How does a small protein grip a helical surface where greasy and aromatic side chains lie alongside positive charges? That is the problem posed by this site on a GT2 family glycosyltransferase from Cryobacterium.

Target sequence: MKLHVIMACHNRRDLTVGAVRSAVLAAKAAHVAVDFTIYDDGSTDGTAEALANLGAHITVLSGDGSAFWARSMARAEADVLARVGADARPDDRIVWLNDDVILDETAFQAVDATGPDAVSVGAMRDATSGEITYGGLVKTGWHPLRFDGVNPGAQPLPIDSFNGNLVFVPVHVAVRLGGIDGEYSHALADIDYGLRCGRGNIPVLLLPSSLGVCARNPPEPNDGVRRQWRRFVGVKGGGHLSSLTRMVKKGAPRQWPLYVSATYIFWWVRHLSAPLQQRRSAVHSGR

Starting minibinder, 64 residues: DELLKIFEEALKYYEEGKIDPESLEELFYLIGMASILLMQGKIEEAKKTKEEAKKILKEIKAKN

Structure prediction before any mutation:
């Protein structure tokens, strides 16, 4: 079994190096061969130089800072598939690894338990609390974009989609699916991939236990509904129009205006109290 | 329900290339804000916000 790690990075040199080093240790502990294809999306902090100094098994691709996560990962994957797609063994895998993950030394030992045809997902935990931060997602409700997070169990657990922090994709599955969809801006590409697995009858399994550390993002600032809206519809937001429409059209090509409209309406419903609180405070302040 | 129909119609214009993404996002902001202002009982502010949304729609229709 050989693991082809793909990673996106931008101006997080020490985190990126730490993630790569943790993966090298995990590969040694599991007695598996590993190589790295890292898309450096326009770093200016010495990231490319630091990666070059880590060894010859690391390929660094250069971007201009405009690719973001989805396109960076898709480009790294395309490079791997071009080099090894036809010659891959049945148990060879592409490994998605975010540059802010520190893997447990045992992280690569559980992969064979899911068989050669399953996409396997590693859960992440918070370093301090031990709570699960990222991992498997299961559909909840009737809206195609509603998911709950799932904690790992004692056995591999079927899931509907996932966060892209640590994902093991058999190379033949990646070829069959046509790879990561890099036309997403930043968010949703990992969720899209999991949903495409389901439509293709490809098992998606959450591996037992957490396999590494990755902190959650800080809470969104409460700085007014206009700025919150701009972030929501912006290039990194879950309401980015082209990304949202693209994903919903794949799953519901006839009903997508309904579901996309519902996403924006639900955003406003969730923010009903924020404008109300601001308006009530202004009234009480005596304007 | 009326709000849903407005959003769906505007998304069809977007699919047809009749509205740019930034104008659609502003339209959705204005419609959402007007709805919240109305629920807060701020009827005159809601009306002004709806008129801004109507200006965007008129400009789209004038461009074919």
């Amino acid at each position: 079994m050989k693991l082809h790690v793909i990673m996106a990075c931008h101006n997080r040199r020490d985190l990126t190096v730490g993630a790569v080093r943790s993966a090298v240790l995990a590969a040694k502990a599991a007695h598996v061969a590993v190589d790295f294809t890292i898309y450096d999306d326009g770093s200016t902090d010495g990231t490319a130089e630091a990666l070059a100094n880590l060894g010859a098994h690391i390929t660094v691709l250069s971007g201009d800072g405009s690719a973001f996560w989805a396109r960076s990962m898709a480009r790294a994957e395309a490079d791997v598939l071009a080099r090894v797609g036809a010659d891959a063994r049945p148990d060879d895998r592409i490994v998605w690894l975010n540059d802010d993950v520190i893997l447990d030394e045992t992280a690569f030992q559980a992969v064979d338990a899911t068989g050669p045809d399953a996409v396997s997902v590693g859960a992440m935990r918070d370093a301090t609390s031990g709570e699960i931060t990222y991992g498997g997602l299961v559909k909840t409700g009737w809206h195609p974009l509603r998911f709950d997070g799932v904690n790992p169990g004692a056995q591999p657990l079927p899931i509907d989609s996932f966060n892209g922090n640590l994902v093991f994709v058999p190379v033949h599955v990646a070829v069959r699916l046509g790879g990561i969809d890099g036309e997403y801006s930043h968010a949703l590409a990992d969720i899209d991939y999991g949903l495409r697995c389901g439509r293709g009858n490809i098992p998606v399994l959450l591996l037992p236990s957490s396999l590494g550390v990755c902190a959650r993002n800080p809470p969104e600032p409460n700085d007014g509904v206009r700025r919150q809206w701009r972030r929501f519809v912006g290039v990194k937001g879950g309401g980015h129009l082209s990304s949202l429409t693209r994903m919903v059209k794949k799953g519901a090509p006839r009903q997508w205006p309904l579901y996309v409209s519902a996403t924006y309406i639900f955003w406003w419903v969730r923010h009903l109290s924020a404008p109300l609180q601001q308006r009530r405070s202004a009234v009480h302040s005596g304007r | 329900d009326e709000l849903l129909k407005i959003f769906e119609e505007a998304l069809k214009y977007y699919e047809e290339g009749k509205i740019d993404p930034e104008s659609l996002e502003e339209l959705f902001y204005l419609i959402g804000m007007a709805s919240i202002l109305l629920m807060q009982g701020k009827i005159e502010e809601a009306k002004k916000t709806k008129e801004e949304a109507k200006k965007i729609l008129k400009e789209i229709k004038a461009k074919n």

All structures and binding effects here are computed, not measured, and may be mistaken. Each variant is made from the incumbent, the best design so far, and compared with it.

Would one anticipate the variant with p.Tyr14Phe and p.Tyr29Phe to bind less well than the incumbent?

Prediction: Yes, weaker binding is anticipated. Binder Tyr14 rests on target Leu241, and binder Tyr29 on target Arg226, Trp229 and Trp268. Both rings lose their hydroxyl, but the variant cannot be placed reliably, and either loss could be responsible.

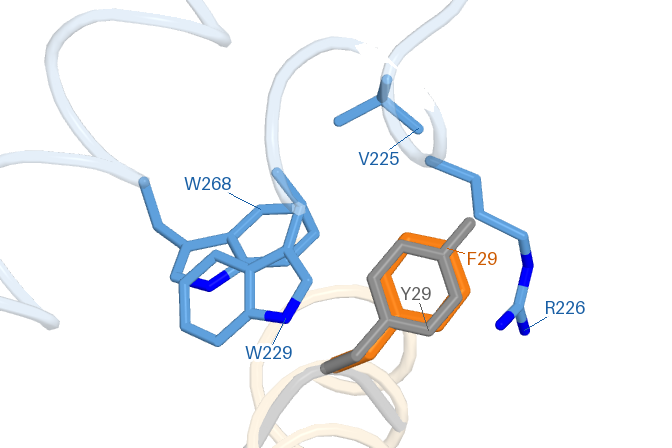
Binder p.Tyr29Phe, with the old side chain gray, the new one orange, and target Val225, Arg226, Trp229 and Trp268 blue. Dashes in these pictures mark polar contacts in a single prediction; the description keeps to bonds found in a majority of the models.

Should I prioritize p.Glu26Arg when choosing which binders to make?

Prediction: No, expected binding falls sharply. Glu26, in the binder's second helix, forms a salt bridge with target Arg226. No dependable complex emerges, but reversing the charge probably turns attraction into repulsion.

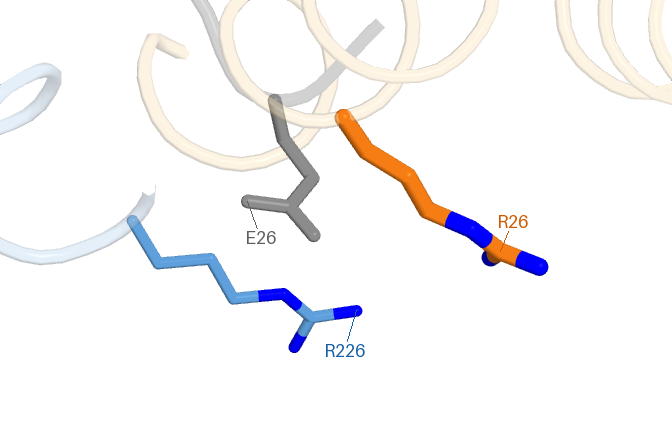
Binder p.Glu26Arg beside target Arg226.

Do p.Leu4Phe and p.Gly32Trp make the binder stick better?

Prediction: No, modelled binding is far worse. Binder Leu4 lies against target Leu258, Ser261 and Ile265, while binder Gly32 just grazes target Trp268. Either new ring might crowd the interface, though the variant's position is uncertain.

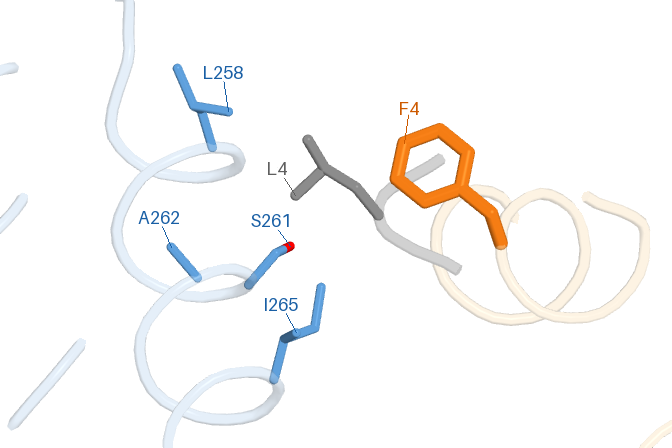
Binder p.Leu4Phe, overlaid on the incumbent's pose, near target Leu258, Ser261 and Ile265.

How does p.Leu24Arg alter recognition of the target?

Prediction: Computed recognition worsens greatly. Leu24, in the binder's second helix, meets target Leu241. The new contacts are unresolved, but a charge presumably suits that nonpolar partner poorly.

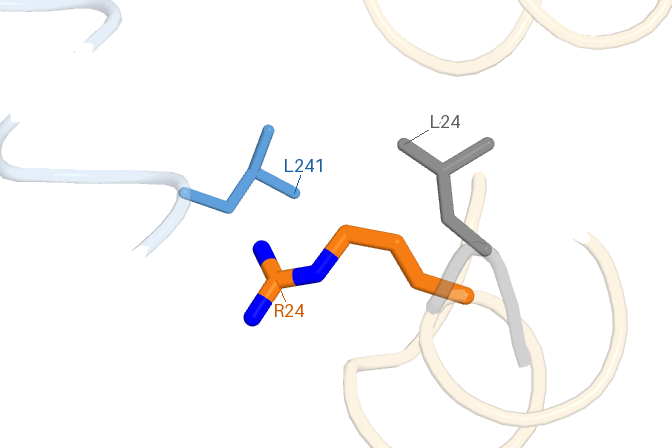
Binder p.Leu24Arg, superimposed on the incumbent's pose, beside target Leu241.

Would one expect p.Glu26Gly with p.Met33Phe to weaken binding?

Prediction: Yes, much weaker binding is expected, with no trustworthy arrangement. The binder gives up its salt bridge to target Arg226, and a rigid ring replaces the flexible methionine against target Trp268. Glycine also tends to loosen helices, so several causes are possible.

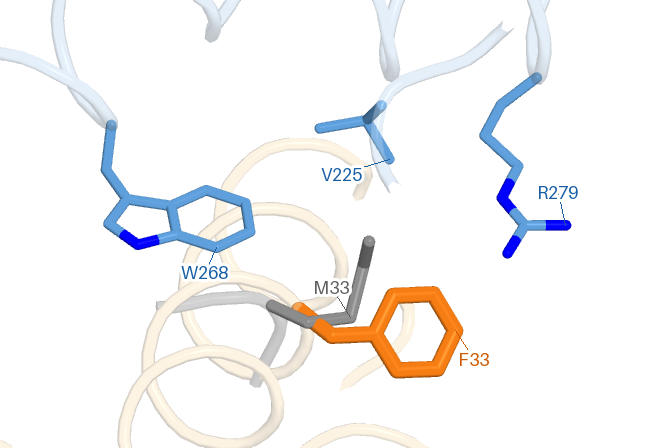
Binder p.Met33Phe, laid onto the incumbent's pose, with target Val225, Trp268 and Arg279.

Does the variant with p.Phe28Ile and p.Gly32Thr deserve priority?

Prediction: No, predicted binding drops steeply. Binder Phe28 nestles against target Trp229 and Tyr264, and binder Gly32 sits near target Trp268. Lost aromatic contact or added bulk could be to blame, but the modelled complex is too uncertain to tell.

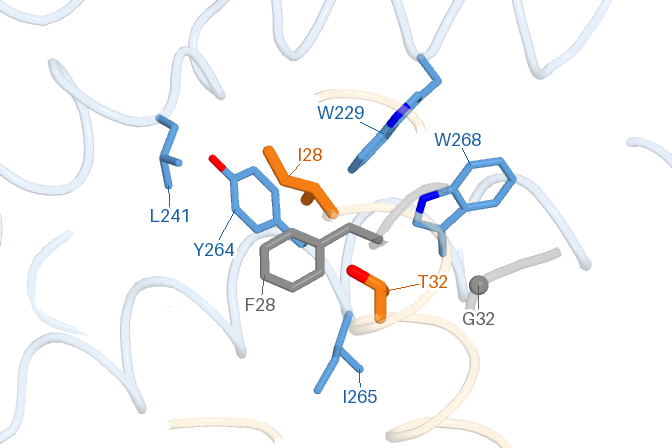
Binder p.Phe28Ile and p.Gly32Thr among target Trp229, Tyr264 and Trp268.

In your view, do p.Tyr14Phe and p.Lys42Asn improve the binder's hold?

Prediction: No, computed binding is worse, and the starting design remains the incumbent. Binder Phe14 touches target Leu241 as the tyrosine does, and binder loop position 42 has no lasting target contact before or after. The contacts do not explain the loss.

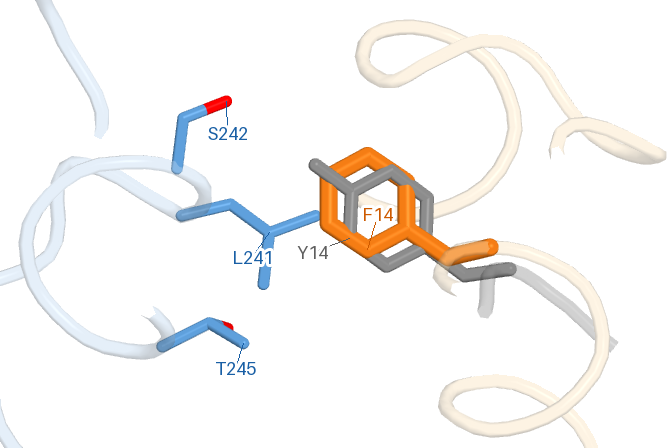
Binder p.Tyr14Phe with target Leu241, Ser242 and Thr245.

How does p.Ile36Met change the way the binder recognises the target?

Prediction: Modelled recognition improves, and this variant becomes the incumbent. In the binder's second helix, Ile36 contacts target Trp268, Leu272 and Pro275, whereas Met36 contacts target His271 and Leu272. An unbranched, flexible side chain may follow this surface more easily.

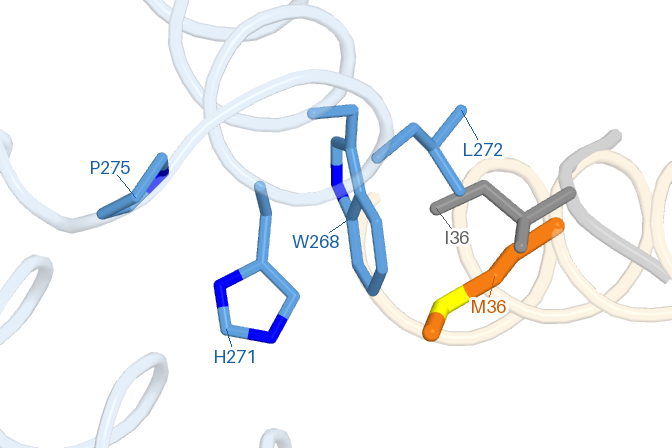
Binder p.Ile36Met with target Trp268, His271, Leu272 and Pro275.

Would one anticipate the p.Leu4Met variant to bind less well than the incumbent?

Prediction: No, comparable binding is anticipated, and the incumbent stays. Leu4, in the binder's first helix, now touches target Leu258 and Ile265. Methionine keeps both and adds target Ser261 and Ala262, so wider contact need not bring a gain.

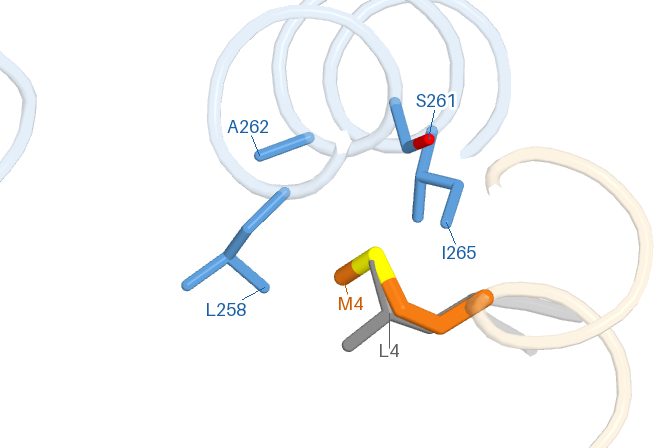
Binder p.Leu4Met with target Leu258, Ser261, Ala262 and Ile265.

Should p.Leu24Tyr be high on my list of binders to make?

Prediction: No, expected binding falls a long way. Tyrosine puts a larger, partly polar side chain where binder Leu24 meets target Leu241. No reliable placement is found, but this result and the arginine one suggest that the spot favors something compact and nonpolar.

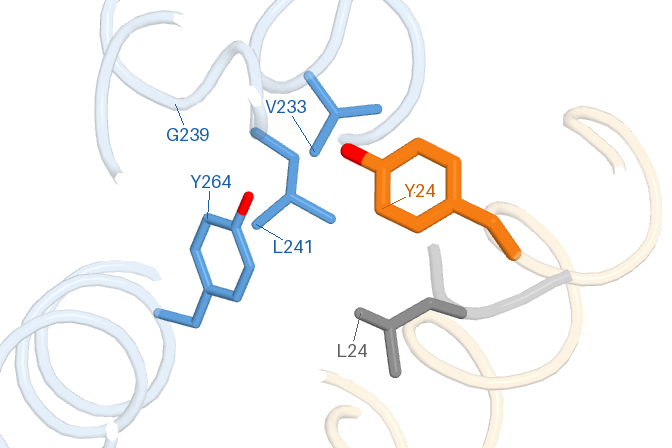
Binder p.Leu24Tyr with target Val233, Leu241 and Tyr264.

Does combining p.Leu3Met with p.Leu4Met help the binder stick?

Prediction: Yes, predicted binding improves, and both mutations join p.Ile36Met in the incumbent. Binder position 3 touches target Ile265 before and after, while binder Met4 again adds target Ser261 and Ala262. Since p.Leu4Met alone makes little difference, the gain seems to need Met3, by itself or with its neighbour, though the contacts do not show why.

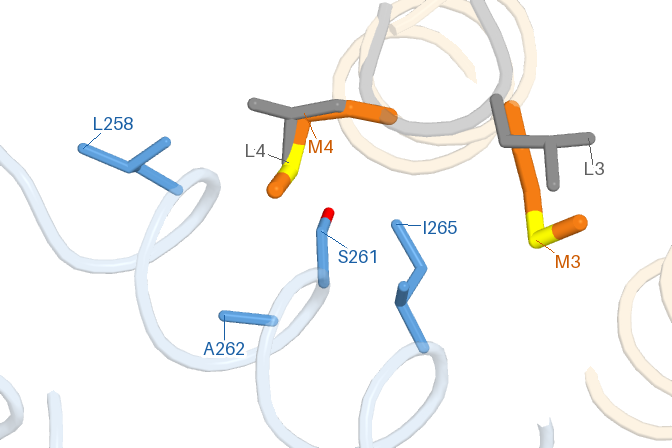
Binder p.Leu3Met and p.Leu4Met with target Leu258, Ser261, Ala262 and Ile265.

What do p.Tyr14Phe and p.Glu26Gln do to recognition?

Prediction: Computed recognition becomes far worse, leaving the complex ill defined. Neutral glutamine cannot keep the salt bridge to target Arg226, and the binder's ring beside target Leu241 loses its hydroxyl. Both positions feature in earlier losses, so neither takes sole blame.

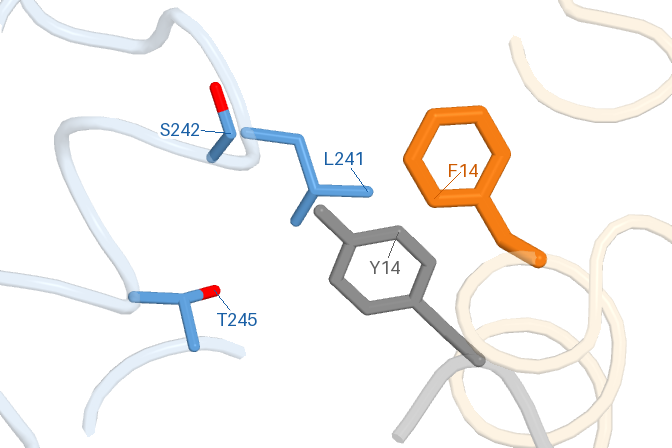
Binder p.Tyr14Phe near target Leu241, Ser242 and Thr245.

Is weaker binding to be anticipated from p.Leu24Trp with p.Glu26Leu?

Prediction: Yes, far weaker binding is anticipated. A bulky ring replaces the binder's leucine against target Leu241, and target Arg226 loses its acidic partner. Poor fit and lost attraction are both plausible, though there is no dependable structure to check.

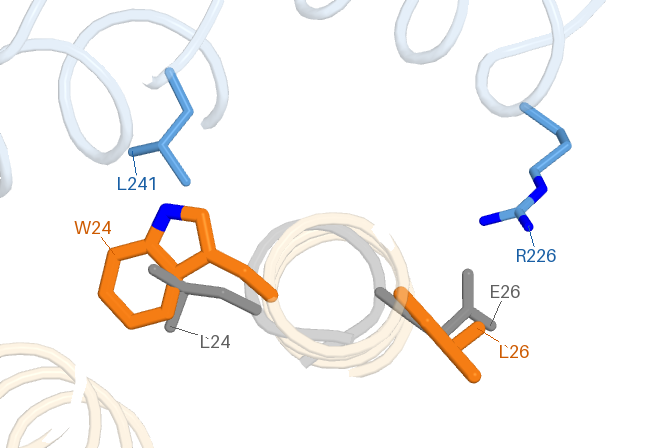
Binder p.Leu24Trp and p.Glu26Leu, overlaid on the incumbent's pose, with target Arg226 and Leu241.

Should I prioritize p.Asp1Asn with p.Glu25Met?

Prediction: Yes, expected binding rises, and both mutations are carried forward. Binder position 1 has no steady target contact in either form. Binder Glu25 touches target Val233, while Met25 also reaches target Leu241 and Tyr264 and makes a backbone hydrogen bond to target Trp229. Methionine plausibly suits this greasy patch better than a charge does, although it is never tested alone.

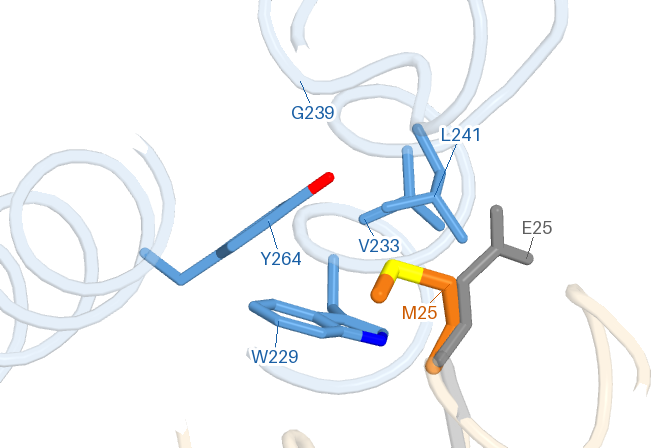
Binder p.Glu25Met with target Trp229, Val233, Leu241 and Tyr264.

The best design overall carries p.Asp1Asn, p.Leu3Met, p.Leu4Met, p.Glu25Met and p.Ile36Met. It is predicted to bind far better than the start, through a confidently modelled interface.

Final sequence: NEMMKIFEEALKYYEEGKIDPESLMELFYLIGMASMLLMQGKIEEAKKTKEEAKKILKEIKAKN

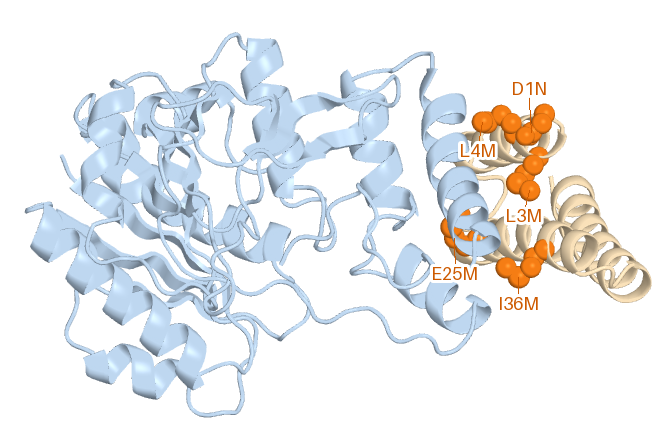
The final complex, with the target pale blue, the binder pale orange, and side chains that differ from the start as orange spheres.

What does this target want from a binder?

The predictions favor a broad nonpolar face with flexible side chains. That means binder Met3 and Met4 around target Ile265, binder Met25 against target Val233, Leu241 and Tyr264, and binder Met36 beside target Leu272. Binder Phe7, Glu8, Leu11 and Met39 also line the interface, and binder Glu15 pairs with target Lys249, but no variant tests them.

The predictions also favor keeping an acid at binder position 26, opposite target Arg226, and a compact leucine at binder position 24. Charge reversal at the first and charged or bulky replacements at the second are the clearest things to avoid. Retaining the binder's aromatic Tyr14, Phe28 and Tyr29, small Gly32 and flexible Met33 looks prudent too, although that evidence comes only from paired mutations.